A tryptophan on one of the target's helices was the most distinctive residue of this site, lying among other nonpolar side chains with arginines and glutamates nearby. The target was a plasmid stabilization protein from Hyphomicrobiales, possibly one domain of it, and the binder was a nanobody. All structures and binding effects here were predicted by computer, and none was measured.

Target sequence: MAEVVYSRQARADMLDVWLWIAETSGATMADTLIERIERRVSMLANHPEMGPVRPEIAEAARVLVSERWLVLYCIDEMLVRIVRVVDGARDLRQIEWSTSGKPAARS

Starting nanobody: QVQLAESGGGLVQPGGSLRLSCSASGGDFDIDYHGWYRQAPGKQRELVASILVFFKVFTNYADSVKGRFTISRDNVEKRVYLEMNNLKPEDTAVYYCNAYEDDERYWGQGTQVTVSS

Folding the sequences together gives this model.
Amino acid sequence: MAEVVYSRQARADMLDVWLWIAETSGATMADTLIERIERRVSMLANHPEMGPVRPEIAEAARVLVSERWLVLYCIDEMLVRIVRVVDGARDLRQIEWSTSGKPAARS
Amino acid sequence: QVQLAESGGGLVQPGGSLRLSCSASGGDFDIDYHGWYRQAPGKQRELVASILVFFKVFTNYADSVKGRFTISRDNVEKRVYLEMNNLKPEDTAVYYCNAYEDDERYWGQGTQVTVSS
């Protein structure tokens, strides 16, 4: 079993997702959709490699799809670190990624 | 700076119960992630239970403790607990509280749990 933790930026991303859904579809829907994201992320504890590698983002980057959102994460030994949670329509090459040794150069 | 302290360890017979407690000091009590690890002599430290309190509460357990151990968080007392029931000799270990905040991991000093007849 691996630890699954959210980085500071991923926590901010999740709050932004909640706020966006709440404004467009109401707080009840926001709670529901955020729970779905969190539940899917929690599966990484037992299946850390279920998201395919995406080296175009960063060497250690993996992507887990949760409906319209992409969960960007990396695995460091027994730690699964959630780095970003972003809209699936975004250009992943422009997302700021900060991992040890190889930060992403695009915003 | 966050400092963690475990308590509640001890000697118990097989089938017995213990409740471990973890408190945090020197920092903010809004830590979202906590885990309980254990390390038996000659073995690697292993995660046995975790709790994430973010939008919803999510808990995870190692297969070896599912149904016997329960992790919980008390926001009023600012404590994280591990309730251990139906204890077995193989649960004998030093138990460590863990927290993750601002991209940093914090550890307590550990509390000994011994399950023996």
């Amino acid at each position: 079993m691996a630890e699954v933790v959210y980085s500071r930026q991923a926590r901010a991303d999740m709050l932004d997702v909640w706020l966006w859904i709440a404004e467009t579809s109401g707080a009840t829907m926001a709670d529901t959709l955020i729970e779905r994201i969190e539940r899917r992320v929690s599966m990484l504890a037992n299946h850390p490699e279920m998201g395919p590698v995406r080296p175009e983002i960063a060497e250690a980057a993996r992507v887990l799809v949760s409906e319209r959102w992409l969960v960007l994460y990396c695995i460091d030994e027994m730690l699964v670190r959630i780095v970003r949670v972003v809209d699936g329509a975004r250009d992943l090459r422009q997302i700021e990624w900060s991992t040890s040794g190889k930060p992403a150069a695009r915003s | 700076q966050v400092q963690l302290a475990e308590s509640g360890g001890g000697l118990v017979q097989p089938g017995g119960s213990l409740r471990l407690s973890c408190s945090a000091s020197g920092g903010d009590f809004d830590i979202d992630y906590h885990g309980w690890y254990r390390q038996a002599p000659g073995k690697q430290r292993e995660l046995v239970a975790s709790i994430l309190v973010f939008f919803k509460v999510f808990t995870n357990y190692a297969d070896s403790v599912k149904g016997r151990f329960t992790i919980s968080r008390d926001n009023v007392e600012k404590r994280v607990y591990l309730e251990m029931n139906n204890l077995k000799p193989e649960d004998t270990a030093v138990y460590y509280c863990n927290a993750y905040e601002d991209d940093e991991r914090y550890w307590g000093q550990g509390t000994q749990v011994t399950v023996s007849s």

Numbering runs sequentially along each chain, not by an antibody scheme. Each design carried one mutation in the nanobody's parent sequence, the best found up to that point, and was compared with that parent.

## Design 1: position 55

Taken alone, phenylalanine 55 to glutamate was predicted to weaken binding greatly. In the parent, this CDR2 ring lay against the target's Met14, Leu15, Trp18 and Ile34, while its backbone hydrogen-bonded to Glu38. The mutant could not be placed reliably, but a charge on so greasy a patch was probably costly.

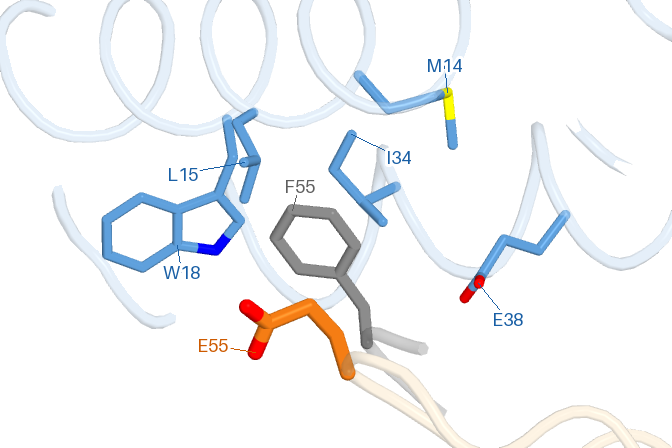
Phenylalanine 55 (gray) to glutamate (orange), overlaid on the parent's pose, with target Met14, Leu15, Trp18, Ile34 and Glu38 in blue. Each close-up shows one of several predicted models, with close polar atoms joined by dashes; some don't hold up in repeat predictions, and the text doesn't count them.

## Design 2: position 98

With asparagine 98 to tyrosine, predicted affinity decreased. The CDR3 asparagine had only grazed the target's Glu3, whereas tyrosine pressed against it and formed a hydrogen bond. New bonds appeared elsewhere too, so the contacts did not explain the loss.

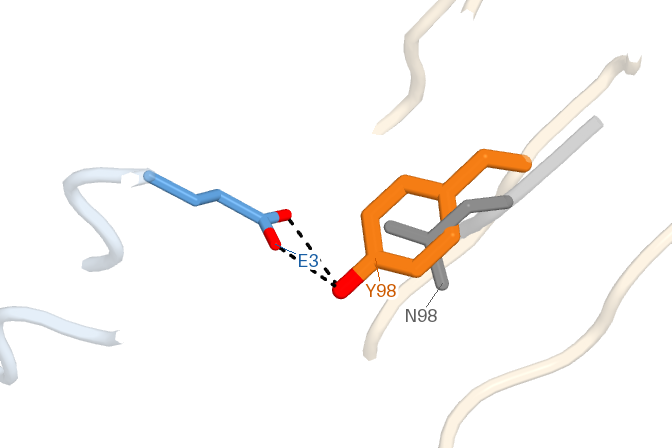
Asparagine 98 to tyrosine, beside target Glu3.

## Design 3: position 55

Phenylalanine 55 to methionine was dropped for weaker predicted binding. Methionine still touched the target's Leu15 and Trp18, but lost Met14, Ile34 and the backbone bond to Glu38. A flexible nonpolar chain apparently covered this patch less well than a broad ring.

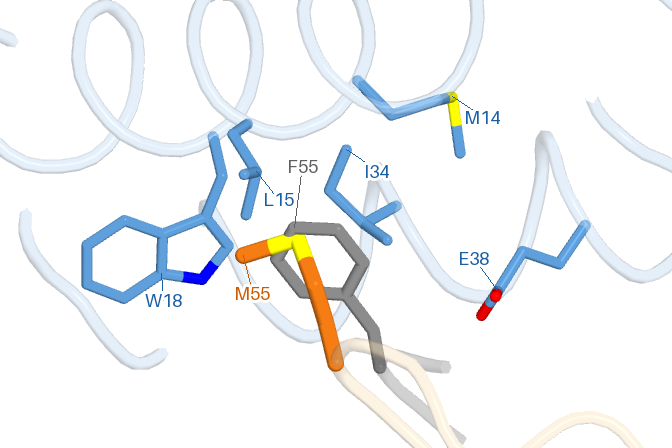
Phenylalanine 55 to methionine, with target Met14, Leu15, Trp18, Ile34 and Glu38.

## Design 4: position 52

Leucine 52 to phenylalanine presumably made the binder inferior to its parent, going by the prediction. The larger CDR2 residue kept leucine's contact with the target's Tyr6 and reached Arg11. However, the binder's Phe54 lost its own contact with Tyr6, suggesting that the rings competed for space.

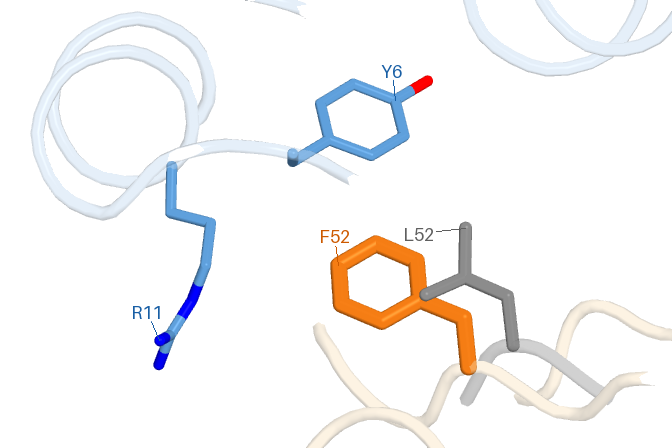
Leucine 52 to phenylalanine, with target Tyr6 and Arg11.

## Design 5: position 32

On its own, aspartate 32 to tyrosine was expected to tighten binding, and it entered the parent sequence. This CDR1 position gave up a salt bridge to the target's Arg11 but still rested against it. Aromatic rings pair well with arginine and cost less to strip of water than carboxylates, which may explain the gain.

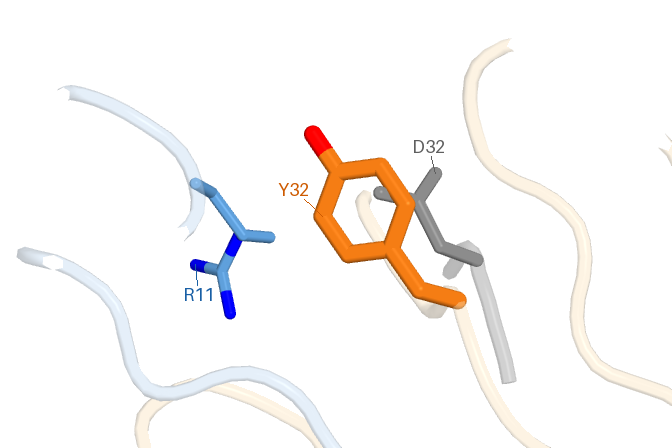
Aspartate 32 to tyrosine, beside target Arg11.

## Design 6: position 54

After phenylalanine 54 to asparagine, modelled affinity was maintained, and the parent stayed. The CDR2 ring's contacts with the target's Tyr6, Arg11 and Met14 gave way to a hydrogen bond with Glu38. Elsewhere, the binder's Asp30 paired with target Arg11 and its Asn60 bonded to target Ser42, perhaps compensating.

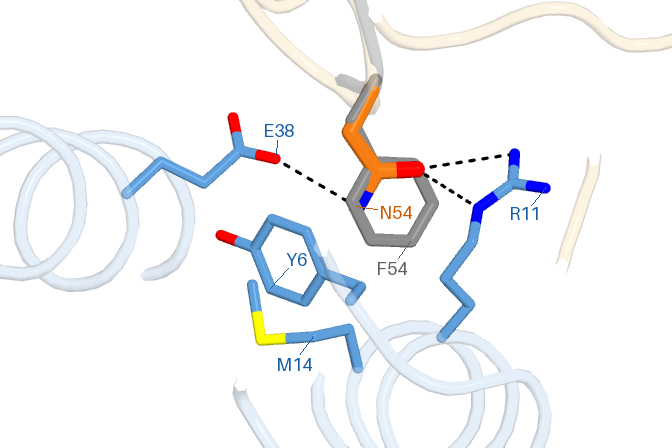
Phenylalanine 54 to asparagine, with target Tyr6, Arg11, Met14 and Glu38.

## Design 7: position 56

Lysine 56 to serine was a keeper, predicted to bind better, and joined Tyr32 in the parent. The CDR2 lysine had leaned on the target's Glu35, with its backbone bonded to Glu38. Serine kept that bond and added another to Glu38. A short, well-placed hydroxyl seemingly offered more than a long, mobile positive charge.

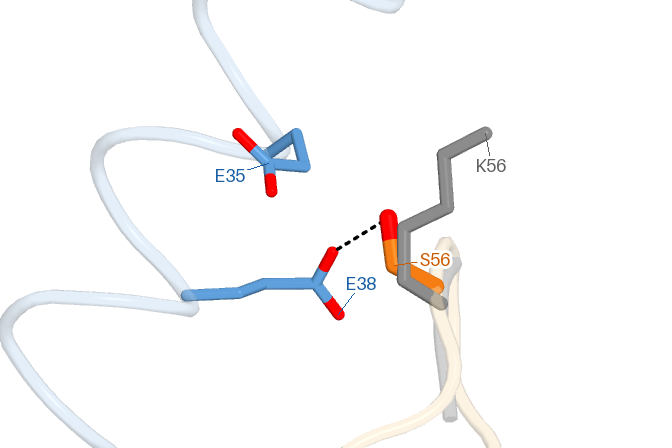
Lysine 56 to serine, with target Glu35 and Glu38.

## Design 8: position 102

Aspartate 102 to tyrosine left predicted binding on par with the parent and was not kept. The CDR3 aspartate had formed salt bridges with the target's Arg8 and Arg11, plus a backbone bond to Arg11. Tyrosine simply lay against Arg8, so packing may have offset the lost charge pairing.

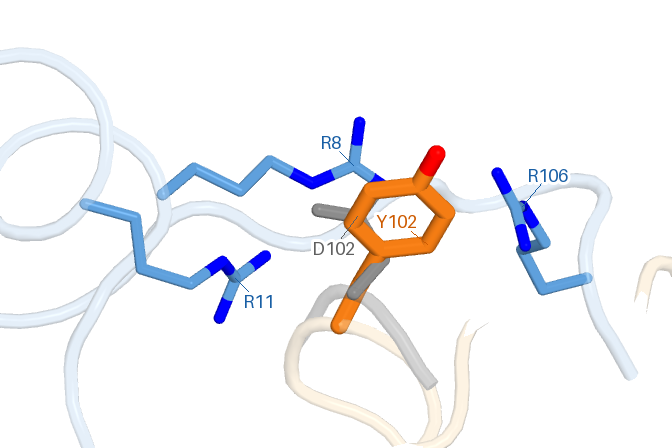
Aspartate 102 to tyrosine, with target Arg8, Arg11 and Arg106.

## Design 9: position 55

By itself, phenylalanine 55 to aspartate was predicted to bind far less tightly. The ring's nonpolar contacts and the backbone bond vanished, and the new carboxylate sat near the target's Asp31, where repulsion was likely. The binder's Asn60, Asn98 and Asp103 also lost contacts. As with glutamate, an acid appeared badly matched to this patch.

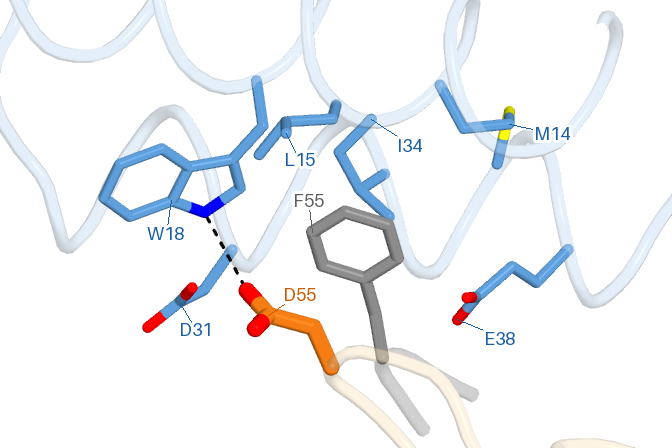
Phenylalanine 55 to aspartate, with target Met14, Leu15, Trp18, Asp31, Ile34 and Glu38.

## Design 10: position 58

With phenylalanine 58 to tyrosine, computed affinity fell. The CDR2 ring still covered the target's Glu38, Arg39 and Ser42, and gained a hydrogen bond to the Arg39 backbone. The binder's Asp103 lost its salt bridge to target Arg11, but the contacts gave no clear cause for the decline.

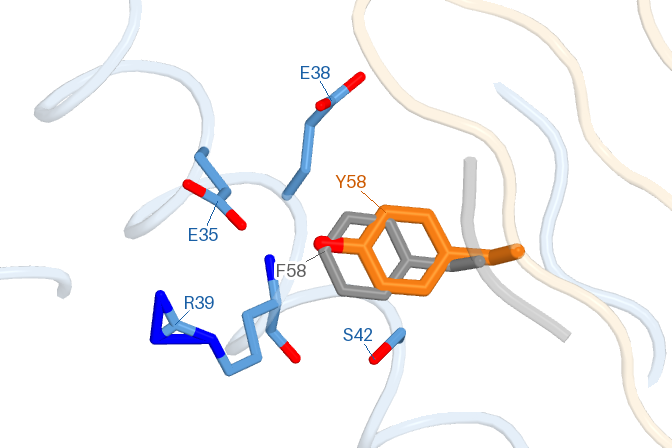
Phenylalanine 58 to tyrosine, with target Glu35, Glu38, Arg39 and Ser42.

## Design 11: position 33

Tyrosine 33 to lysine was discarded, as it was predicted to bind worse. Like the CDR1 tyrosine, lysine touched the target's Glu3 and Val5, and it added a bond to the Val4 backbone. Yet the binder's Asn60, Asn98 and Asp103 lost contacts, hinting that the ring helped seat the wider interface.

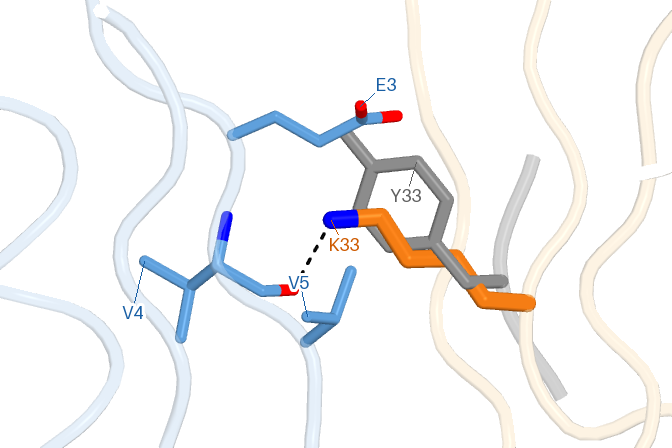
Tyrosine 33 to lysine, with target Glu3, Val4 and Val5.

## Design 12: position 58

In predicted binding, phenylalanine 58 to tryptophan matched the parent, which was retained. The larger ring kept the old contacts, reached the target's Glu35 and hydrogen-bonded to Glu38. The binder's Asp103 again lost its salt bridge, so that loss alone was unlikely to explain the result with Tyr58.

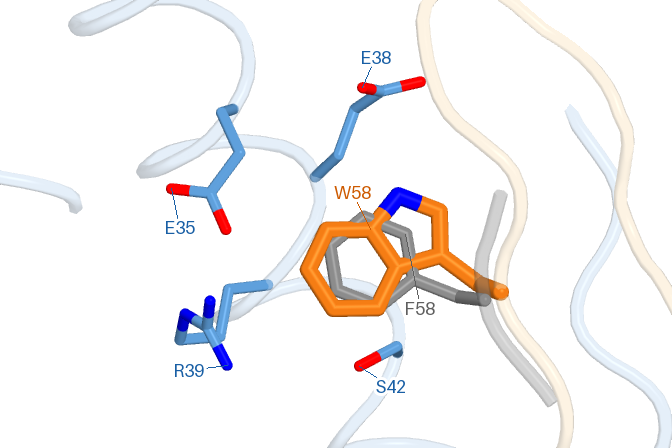
Phenylalanine 58 to tryptophan, with target Glu35, Glu38, Arg39 and Ser42.

## Design 13: position 54

Taken alone, phenylalanine 54 to histidine was expected to loosen binding. Histidine kept the target's Arg11 and Met14, lost Tyr6 and bonded to Glu38. Asparagine had shed more packing without penalty, albeit in an earlier parent, so lost packing was not a sufficient explanation.

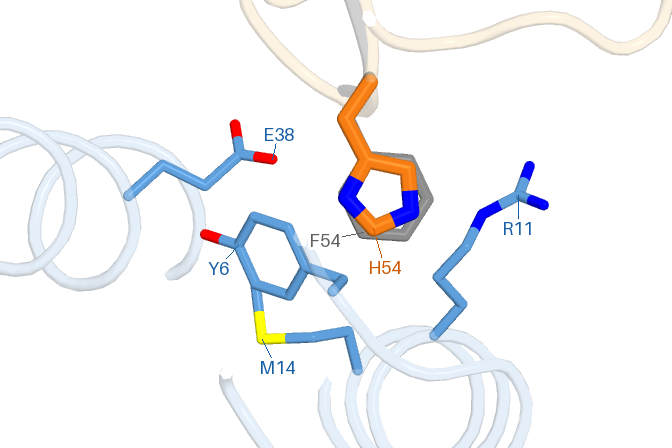
Phenylalanine 54 to histidine, with target Tyr6, Arg11, Met14 and Glu38.

## Design 14: position 58

Predicted affinity held steady with phenylalanine 58 to histidine, and the parent was unchanged. Histidine lay against the target's Glu38, Arg39 and Ser42 just as phenylalanine had. This polar stretch of helix seemed able to accept a smaller, more polar ring.

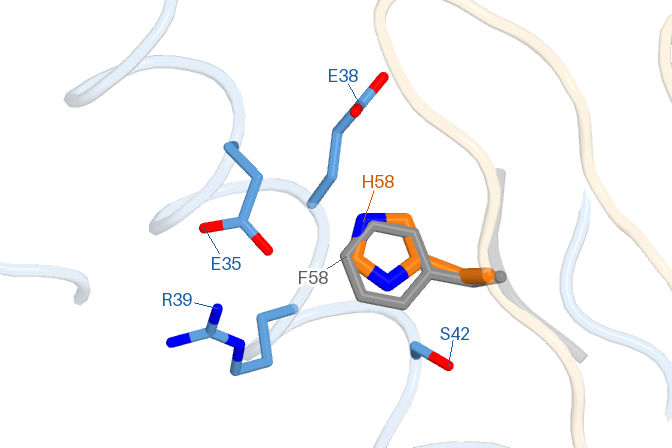
Phenylalanine 58 to histidine, with target Glu35, Glu38, Arg39 and Ser42.

## Design 15: position 100

Tyrosine 100 to tryptophan was kept for better predicted binding, joining Tyr32 and Ser56. The CDR3 residue still hydrogen-bonded to the target's Glu3 and touched Val5, but traded its packing against Glu3 for Leu79. The indole probably buried more nonpolar strand surface while preserving a hydrogen-bond donor.

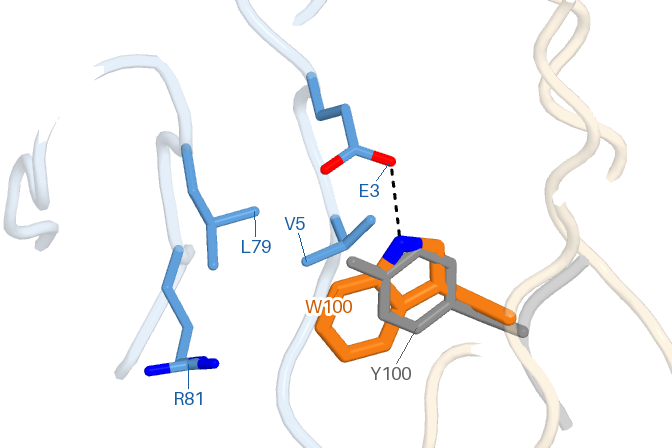
Tyrosine 100 to tryptophan, with target Glu3, Val5, Leu79 and Arg81.

## Design 16: position 58

Made in the new parent, phenylalanine 58 to tryptophan again left modelled binding level and was set aside. Both rings covered the target's Glu35, Glu38, Arg39 and Ser42. Tryptophan added a hydrogen bond to Glu38, which may merely have replaced one with water.

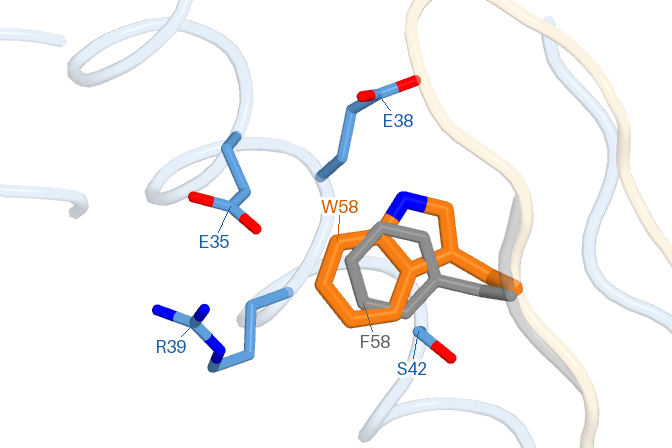
Phenylalanine 58 to tryptophan in the Trp100 parent, with target Glu35, Glu38, Arg39 and Ser42.

## Design 17: position 33

On its own, tyrosine 33 to phenylalanine was predicted to bind about as tightly as the parent, and was not adopted. The ring stayed against the target's Glu3 and Val5, losing only Val4. Together with the lysine result, this suggested that the ring mattered more than the hydroxyl.

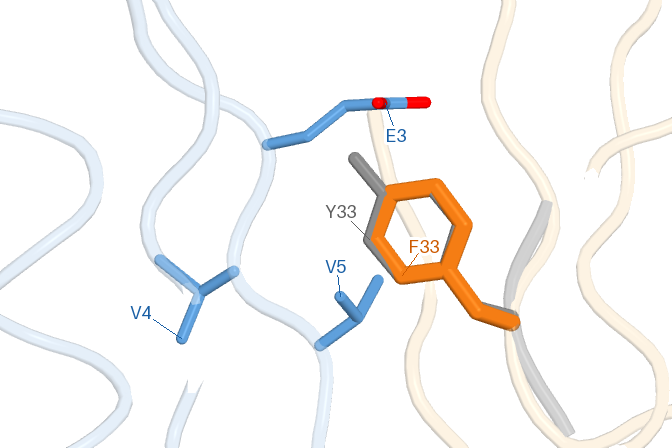
Tyrosine 33 to phenylalanine, with target Glu3, Val4 and Val5.

## Design 18: position 54

With phenylalanine 54 to aspartate, predicted affinity decreased sharply. Aspartate replaced the ring's packing with a salt bridge to the target's Arg11, but lay close to Glu38, and the binder's Asn60 lost its bonds to target Ser42. Since similarly sized asparagine had been tolerated, charge repulsion was the likely culprit.

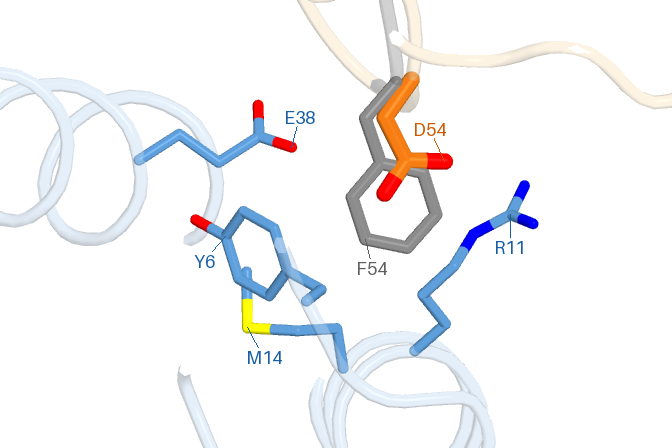
Phenylalanine 54 to aspartate, with target Tyr6, Arg11, Met14 and Glu38.

## The final sequence

The best overall was design 15, combining aspartate 32 to tyrosine, lysine 56 to serine and tyrosine 100 to tryptophan. It was predicted to bind far better than the starting nanobody, with a confidently modelled interface.

Final nanobody: QVQLAESGGGLVQPGGSLRLSCSASGGDFDIYYHGWYRQAPGKQRELVASILVFFSVFTNYADSVKGRFTISRDNVEKRVYLEMNNLKPEDTAVYYCNAWEDDERYWGQGTQVTVSS

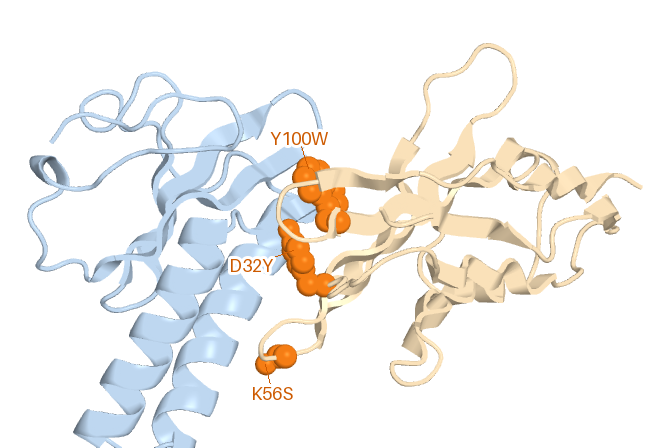
The final complex, with the target pale blue, the binder pale orange and the mutated side chains as orange spheres.

On the target's helices, the predictions favored phenylalanine at binder position 55, covering the patch around Trp18, and a small hydrogen-bonding serine at 56, facing Glu38. Position 54 accepted phenylalanine or asparagine but not histidine, while 58 accepted phenylalanine, tryptophan or histidine but not tyrosine. Against the target's Arg11, tyrosine at 32 was preferred to aspartate, although either served at 102, near Arg8.

Along the target's strands, the predictions favored an aromatic ring at binder position 33 and tryptophan at 100, spanning Glu3, Val5 and Leu79. The binder's Tyr37, Asn98 and Arg105 also held target Glu3. Above all, the predictions argued against acids at 54 and 55, and less strongly against methionine at 55, lysine at 33 and bulkier rings at 52 and 98. An added hydrogen bond or salt bridge was not, by itself, a dependable sign of better predicted binding.